The target was a bacterial MarR family transcriptional regulator: MRLRLERVYEPPPHPDGIRILVDRLWPRGLSKAKAGIDFWAKEVAPSNELRDWYQHELEKWPEFRRRYREELKNNDAAVKELIAKLGNGNATLLFGSRELNHNNAVVLKEYLETLR

The starting design was an antibody Fv: VH: QVQLVQSGAEVKKPGASVKVSCKASGYTITKHGLNWVRQAPGQGLEWMGWIIPSLGVANYAQKVQGRVTMTADTSTSTAYMDLRSLRSDDTAVYYCARYDGLDGIWTMAVWGQGTTVTVSS VL: DIVMTQTPLSLSVTPGQPASISCKSSQSVVFDDGNTFLYWYLQKPGQPPQLLIYKVSNRFSGVPDRFSGSGSGTDFTLKISRVEAEDVGIYYCMQNLGGPPTFGQGTKVEIK

The two are predicted to dock like this:
């Protein structure tokens, strides 16, 4: 299983595999069909408190990464459901943020890769 | 020394079940995914599925989906593969194999010694 | 599923001579990040498979430098520069890019 990261608002070549939204909030102005979202993994996303604290302030990135990994470790139920949806194939994790390198999907991908 | 030690050979009749064990030592079982691969006599290798021991989540090859259950007991550092409704074409050597990370990729680098399962009338 | 096809299926080699094994995949085993998920295993008589080569050309720990891998896209080659008695066994290529991991049919290497 290999994981791609894509911004949900940008039209990419659509790769084979399941497309999973990993944000807590639904992307504004997109339908599930138009965005190609197969599953909304809302419960794996960062808590509201952590998201509100971070606000993509890059100086906070190392602490955001640490705190979100800690939330994931304490969220086995949501992680199990996500892994079941991912299956054996390649998949794309979708996120809404304009910050391409310092967002929740980056941390989640790293976390899931430590489980193999 | 990382080791995977499997249970002994089994002889079964069609319709029975078999449960093969794979005991991990030299590492923490929850830190690596574990695969099951089988090899019929005189034939090649066939992947059956894998388990994430920390979560107890498994994914199975389509050919065995519905007949196989993969589990892990972290307290005994032992993984299990339970194959049900055995058929003669399930006669094979069954291997457990650990995933290892290698330069940004992963593959099966540590293998158990294999368990021979014979299914005959 | 990605089908892996090896040629030849059997090799008989004079000790000290080279051997070459071809592996073709039914589709690309290169991921979007540029990594190629192509591996070689050796199964010696009576033993489990052992990893030889990962990522096309990287020797796994303890593998002698007489083993080398090459190739790209869908076409891959394992070479043994001088075959020794301990190299006898069945060689498999494998991919694990996506879907289930799949193995080639195997190439039996023996000494004549």
């Amino acid at each position: 299983m290999r994981l791609r990261l894509e911004r949900v608002y940008e039209p990419p070549p659509h790769p084979d595999g399941i497309r999973i939204l990993v944000d807590r909030l639904w992307p504004r102005g997109l339908s599930k069909a138009k965005a190609g979202i197969d599953f909304w993994a809302k419960e794996v996303a960062p808590s509201n408190e952590l998201r509100d604290w971070y606000q993509h302030e890059l100086e906070k990135w190392p602490e955001f990464r640490r705190r979100y990994r800690e939330e994931l470790k304490n969220n086995d139920a949501a992680v199990k459901e996500l892994i079941a949806k991912l299956g054996n194939g390649n998949a794309t994790l979708l996120f809404g943020s304009r910050e391409l390198n310092h967002n929740n999907a980056v941390v989640l991908k790293e976390y899931l890769e430590t489980l193999r | 020394q990382v080791q995977l030690v499997q249970s002994g050979a089994e002889v079964k009749k069609p319709g029975a079940s078999v449960k093969v064990s794979c005991k991990a030592s030299g590492y923490t079982i929850t830190k690596h995914g574990l695969n099951w691969v089988r090899q019929a006599p005189g034939q090649g290798l066939e992947w059956m599925g894998w388990i994430i021991p920390s979560l107890g989540v498994a994914n199975y090859a389509q050919k065995v989906q519905g007949r196989v259950t993969m589990t892990a007991d972290t307290s005994t550092s032992t993984a299990y593969m339970d194959l049900r409704s055995l058929r003669s074409d399930d006669t094979a050597v069954y291997y457990c194999a650990r995933y290892d990370g290698l330069d940004g990729i992963w593959t099966m680098a540590v293998w158990g010694q294999g368990t021979t399962v014979t299914v005959s009338s | 599923d990605i089908v892996m096809t090896q040629t030849p299926l059997s090799l008989s080699v004079t000790p000290g001579q080279p051997a070459s094994i071809s592996c073709k995949s039914s589709q690309s085993v290169v991921f979007d990040d540029g990594n190629t998920f192509l591996y070689w295993y050796l199964q010696k008589p009576g033993q489990p498979p052992q990893l030889l080569i990962y990522k096309v050309s990287n020797r796994f720990s303890g593998v002698p430098d007489r083993f080398s891998g090459s190739g790209s896209g869908t076409d891959f080659t394992l070479k043994i520069s001088r075959v020794e008695a301990e190299d006898v066994g069945i060689y498999y290529c494998m991919q694990n890019l996506g879907g289930p991991p799949t193995f080639g049919q195997g190439t039996k290497v023996e000494i004549k």

The site took in the target's N-terminal segment from Met1 to Arg4, nearby Asp16, a helical face from Asp76 to Ile83, the loop from Gly87 to Asn90, and the C-terminal stretch from Glu113 to Arg116. Target residues carry no prefix here, while H: and L: mark the antibody's heavy and light chains, each numbered sequentially. All structures and outcomes came from computation, and none was measured.

The first variant made the change H:p.Trp106His in CDR-H3, where the tryptophan had rested against Arg116. Predicted affinity rose, and this became the working design. The histidine made a backbone hydrogen bond to Arg2. Around it, H:Trp50 shifted from Arg116 to Ile83, and hydrogen bonds formed from H:Asn59 to Asn88 and from H:Tyr99 to Arg2. A smaller, more polar ring probably let the neighbouring residues settle better against the target.

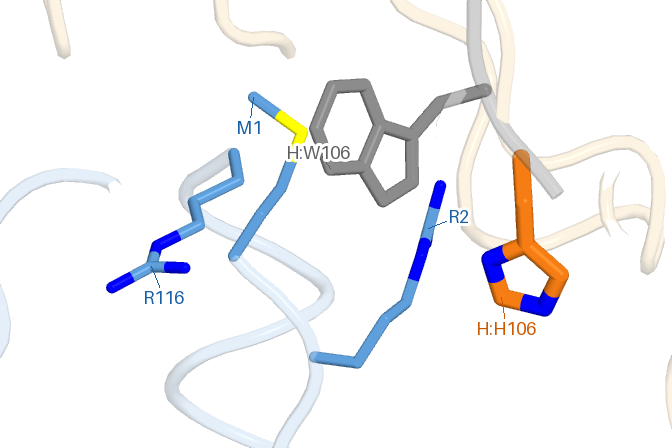
H:p.Trp106His is shown with the old side chain in gray, the new one in orange, and target residues Met1, Arg2 and Arg116 in blue. In every panel, a dashed line is a polar contact in that particular model; the discussion ignores those that don't recur across predictions.

In CDR-L3, L:p.Leu97Phe replaced a leucine that only grazed Met1, Arg2 and Asn90. Predicted affinity stayed about level, so the leucine was kept. The phenylalanine was just as peripheral, which suggested that its extra surface had little to lie against. H:His106 lost its bond to Arg2 and H:Asn59 its packing against Asn88, at no evident cost.

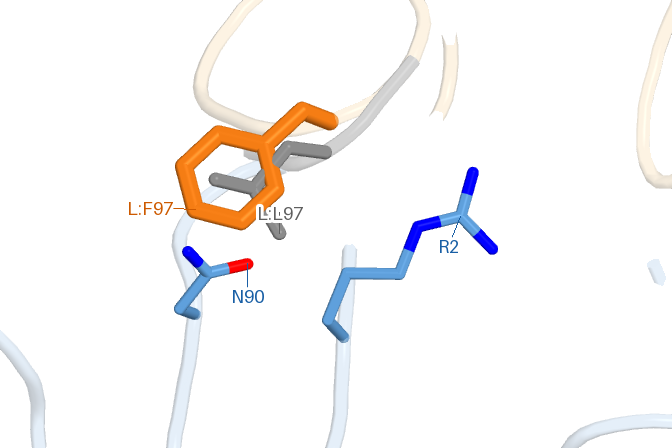
L:p.Leu97Phe is shown beside target residues Arg2 and Asn90.

H:p.His106Gln replaced the histidine whose backbone bonded to Arg2. There was little difference in predicted affinity, and histidine remained. The glutamine lay against Arg116 and hydrogen-bonded to the backbones of Glu113 and Arg116. H:Trp50 and H:Tyr99 also turned to Arg116, leaving Ile83 and Arg2. Either medium-sized polar residue seemed acceptable here, with one set of contacts traded for another.

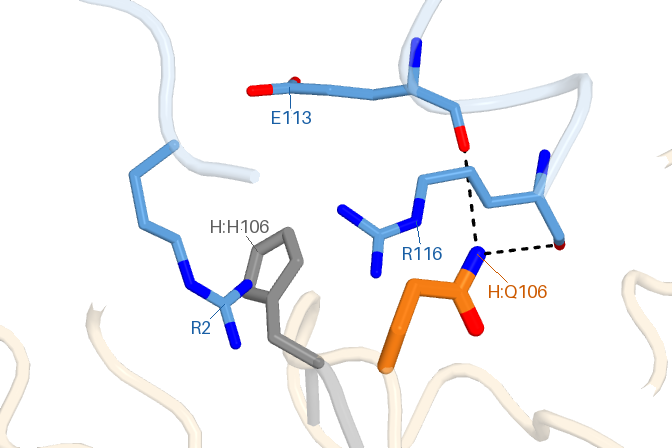
H:p.His106Gln is shown with target residues Arg2, Glu113 and Arg116.

The next variant combined L:p.Asp32Ser in CDR-L1 with L:p.Asn96Asp in CDR-L3. L:Asp32 had packed against Arg4 and formed a salt bridge with it, while L:Asn96 had made a backbone hydrogen bond to Arg2. The pair raised predicted affinity, and both changes were carried forward. L:Ser32 held Arg4 through a hydrogen bond, and L:Asp96 added a salt bridge to Arg2 while keeping the backbone bond. In effect, a negative charge had moved from one arginine to the other. It may have been better placed there, since the target's own Asp16 lay near L:32, but neither change was tested alone.

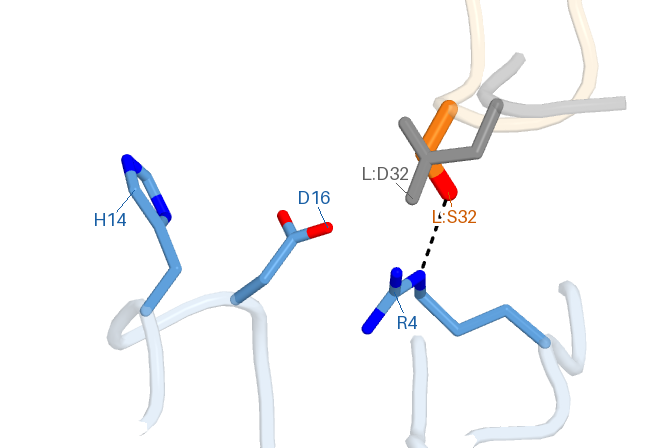
L:p.Asp32Ser is shown with target residues Arg4, His14 and Asp16.

H:p.Gly101Arg put a long, basic side chain on a CDR-H3 glycine that had scarcely reached Glu113. Predicted affinity rose, and the arginine joined the working design. It formed a salt bridge with Glu113. H:His106 now packed against that glutamate and bonded to its backbone, and H:Ile52 met Arg116, while H:Tyr99 and H:His106 gave up their bonds to Arg2. The likely benefit was charge pairing that glycine could not offer, together with a closer fit to the target's C-terminal end.

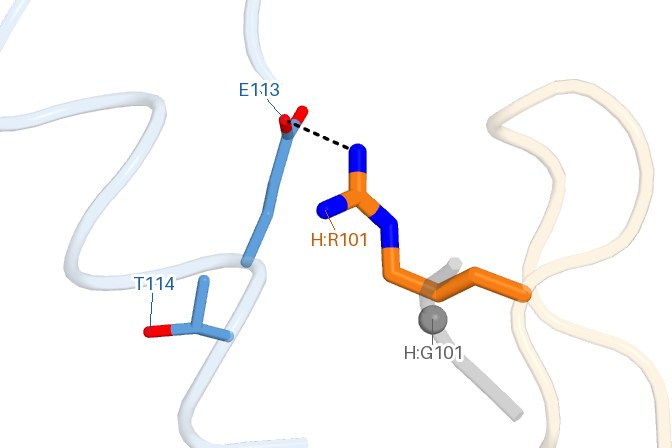
H:p.Gly101Arg is shown beside target residues Glu113 and Thr114.

L:p.Leu97Phe was then tried in this new background, with the leucine still at the fringe of Met1, Arg2 and Asn90. Predicted affinity hardly moved, and the change was set aside. The ring only brushed Arg2 and Asn90, apparently finding no pocket to fill.

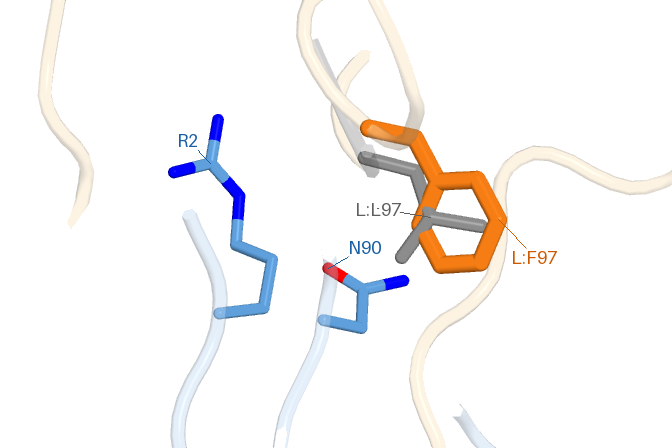
L:p.Leu97Phe is shown near target residues Arg2 and Asn90.

One position along, L:p.Gly98Asn replaced a glycine in marginal contact with Asn90. The variant roughly matched the working design in predicted affinity and was not adopted. The asparagine packed against Asn90, and H:Asn59 against Asn88. Such contact between polar groups may have only repaid the cost of displacing their water.

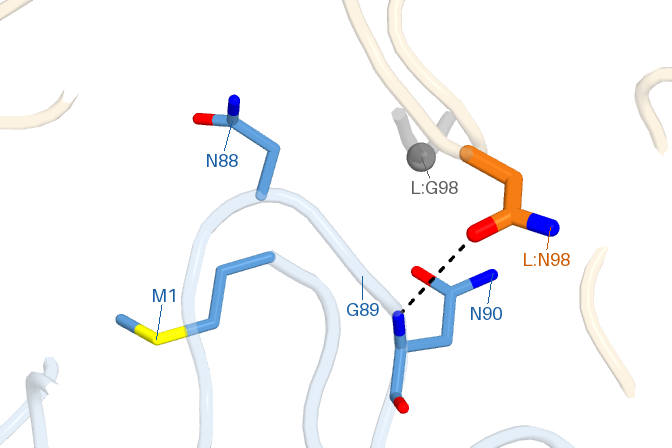
L:p.Gly98Asn is shown with target residues Met1, Asn88, Gly89 and Asn90.

L:p.Leu97Phe and L:p.Gly98Asn were next made together, at positions that had both skirted Asn90, with the leucine also near Met1 and Arg2. Predicted affinity was essentially unchanged, and neither was kept. The asparagine lay against Asn90 and bonded to its backbone, while the phenylalanine stayed at the margin. Elsewhere, H:Val57 left Lys80 and L:Ser32 lost its bond to Arg4, so gains and losses may have cancelled.

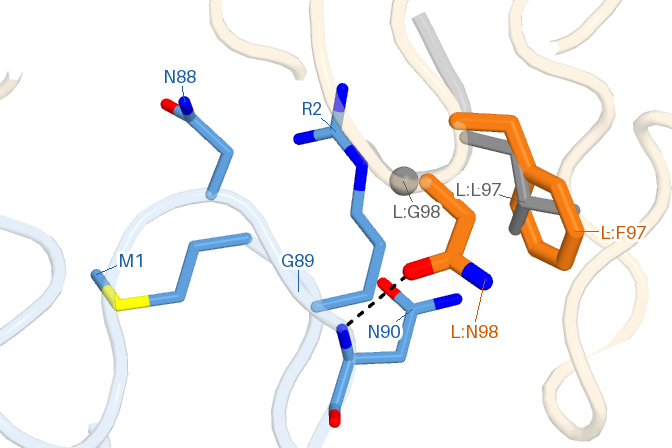
L:p.Gly98Asn and L:p.Leu97Phe are shown with target residues Met1, Arg2, Asn88, Gly89 and Asn90.

Another variant paired L:p.Phe37Val in CDR-L1 with L:p.Gly99Pro in CDR-L3. The phenylalanine had packed against Arg2, and the glycine had lightly touched Asn88. Predicted affinity fell sharply, and the working design stood. The valine still met Arg2 and the proline pressed against Asn88 and Gly89, but H:Asn59 lost its hydrogen bond to Asn88. Valine may have been a poor substitute for a flat ring beside arginine, or the rigid proline may have disturbed the fit around Asn88. Their effects could not be separated.

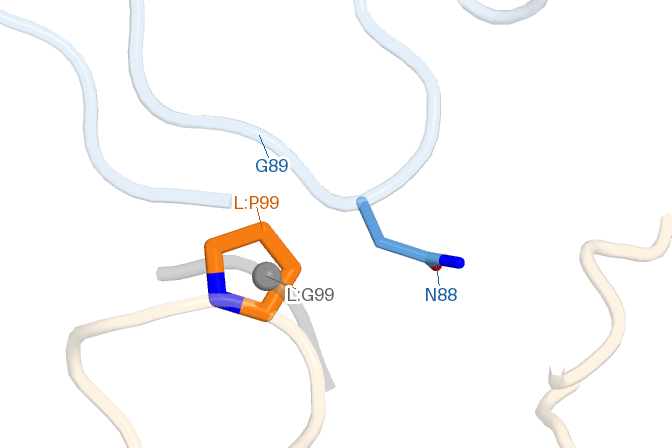
L:p.Gly99Pro is shown beside target residues Asn88 and Gly89.

H:p.Ser54Lys in CDR-H2 came together with L:p.Phe37Tyr. The serine had just reached Leu115, and the phenylalanine had lain against Arg2. With predicted affinity about the same, neither change was retained. The lysine formed a salt bridge with Asp76 and packed against Leu115, while the tyrosine preserved the Arg2 contact. H:Leu55 picked up Val79, and H:Ile52 lost Arg116. The new salt bridge was perhaps too exposed to solvent to add much.

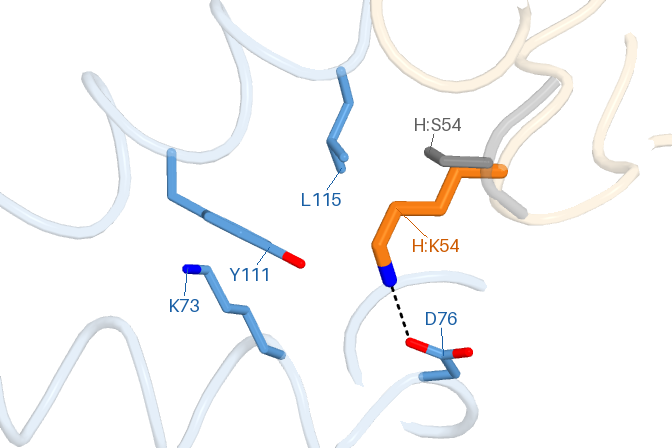
H:p.Ser54Lys is shown with target residues Lys73, Asp76, Tyr111 and Leu115.

L:p.Leu97Arg introduced a positive charge where leucine had bordered Met1, Arg2 and Asn90. It left predicted affinity much as it was, and leucine stayed. The arginine made only glancing contact with Arg2 and Asn90. Tolerance of aliphatic, aromatic and charged residues alike suggested that this side chain lay largely outside the interface.

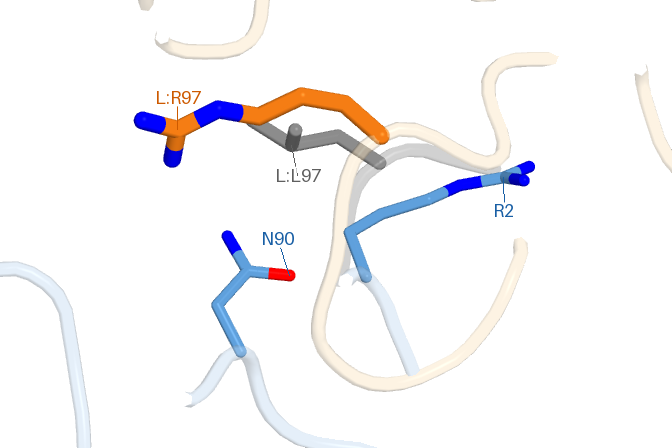
L:p.Leu97Arg is shown near target residues Arg2 and Asn90.

H:p.Leu55Val shortened a CDR-H2 side chain that had spanned Asp76 and Lys80 on the target helix. Predicted affinity fell, so the leucine was retained. Valine still met Lys80 but no longer packed against Asp76. Leucine's extra length was probably needed to cover adjacent turns of the helix, where even charged residues offered aliphatic surface.

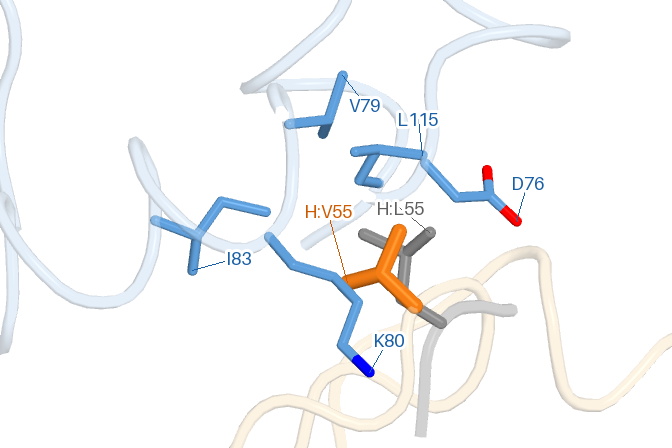
H:p.Leu55Val is shown with target residues Asp76, Val79, Lys80, Ile83 and Leu115.

H:p.His106Tyr replaced the histidine that by now sat against Glu113 and Arg116 and bonded to the Glu113 backbone. A large fall in predicted affinity followed, and the change was dropped. Tyrosine kept those contacts and added a bond to the Thr114 backbone, although H:Ile52 lost Arg116. The contacts alone did not explain so large a loss. Since tryptophan had also fared worse than histidine, while glutamine had matched it, a bulky aromatic ring probably fitted this position poorly.

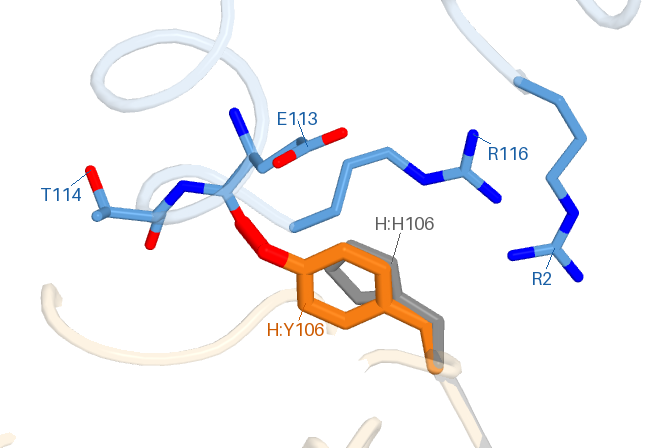
H:p.His106Tyr is shown with target residues Arg2, Glu113, Thr114 and Arg116.

H:p.Ser54Lys was also combined with L:p.Leu97Phe. Both old residues had made only faint contact, the serine with Leu115 and the leucine with Met1, Arg2 and Asn90. Predicted affinity held steady, and the working design was left alone. The lysine again paired with Asp76, and the phenylalanine made a backbone hydrogen bond to Arg2. As the phenylalanine had been neutral by itself, the lysine's salt bridge appeared to be worth little.

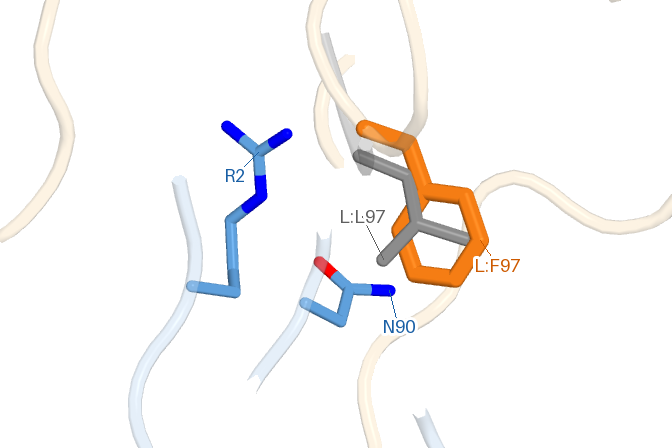
L:p.Leu97Phe is shown with target residues Arg2 and Asn90.

The best design overall carried H:p.Gly101Arg, H:p.Trp106His, L:p.Asp32Ser and L:p.Asn96Asp. Its predicted affinity was far above that of the start, and its interface was modelled with confidence.

Its sequence was: VH: QVQLVQSGAEVKKPGASVKVSCKASGYTITKHGLNWVRQAPGQGLEWMGWIIPSLGVANYAQKVQGRVTMTADTSTSTAYMDLRSLRSDDTAVYYCARYDRLDGIHTMAVWGQGTTVTVSS VL: DIVMTQTPLSLSVTPGQPASISCKSSQSVVFSDGNTFLYWYLQKPGQPPQLLIYKVSNRFSGVPDRFSGSGSGTDFTLKISRVEAEDVGIYYCMQDLGGPPTFGQGTKVEIK

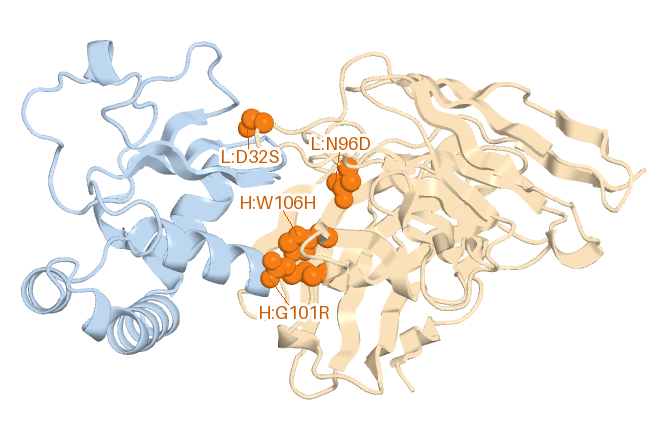
The whole final complex is shown with the target in pale blue, the binder in pale orange, and the side chains that differ from the start as orange spheres.

Taken together, the predictions favored a binder that held both ends of the target chain along with the helix and loop beside them. At the C-terminal end, they favored arginine at H:101 to pair with Glu113 and a medium-sized polar residue, histidine or glutamine, at H:106, with H:Tyr99 against Arg116. At the N-terminal end, they favored serine at L:32 together with aspartate at L:96, facing Arg4 and Arg2 respectively, supported by aromatic rings at L:31 and L:37. Along the helix, H:Trp50, H:Ile52, H:Leu55 and H:Val57 supplied hydrophobic packing, while H:Trp47, H:Trp50 and H:Asn59 held Asn88 in the loop.

Larger side chains at H:54, L:97 and L:98 brought no clear predicted gain, even when they added contacts. The predictions argued against a bulky aromatic at H:106, against shortening H:Leu55 to valine, and against combining valine at L:37 with proline at L:99.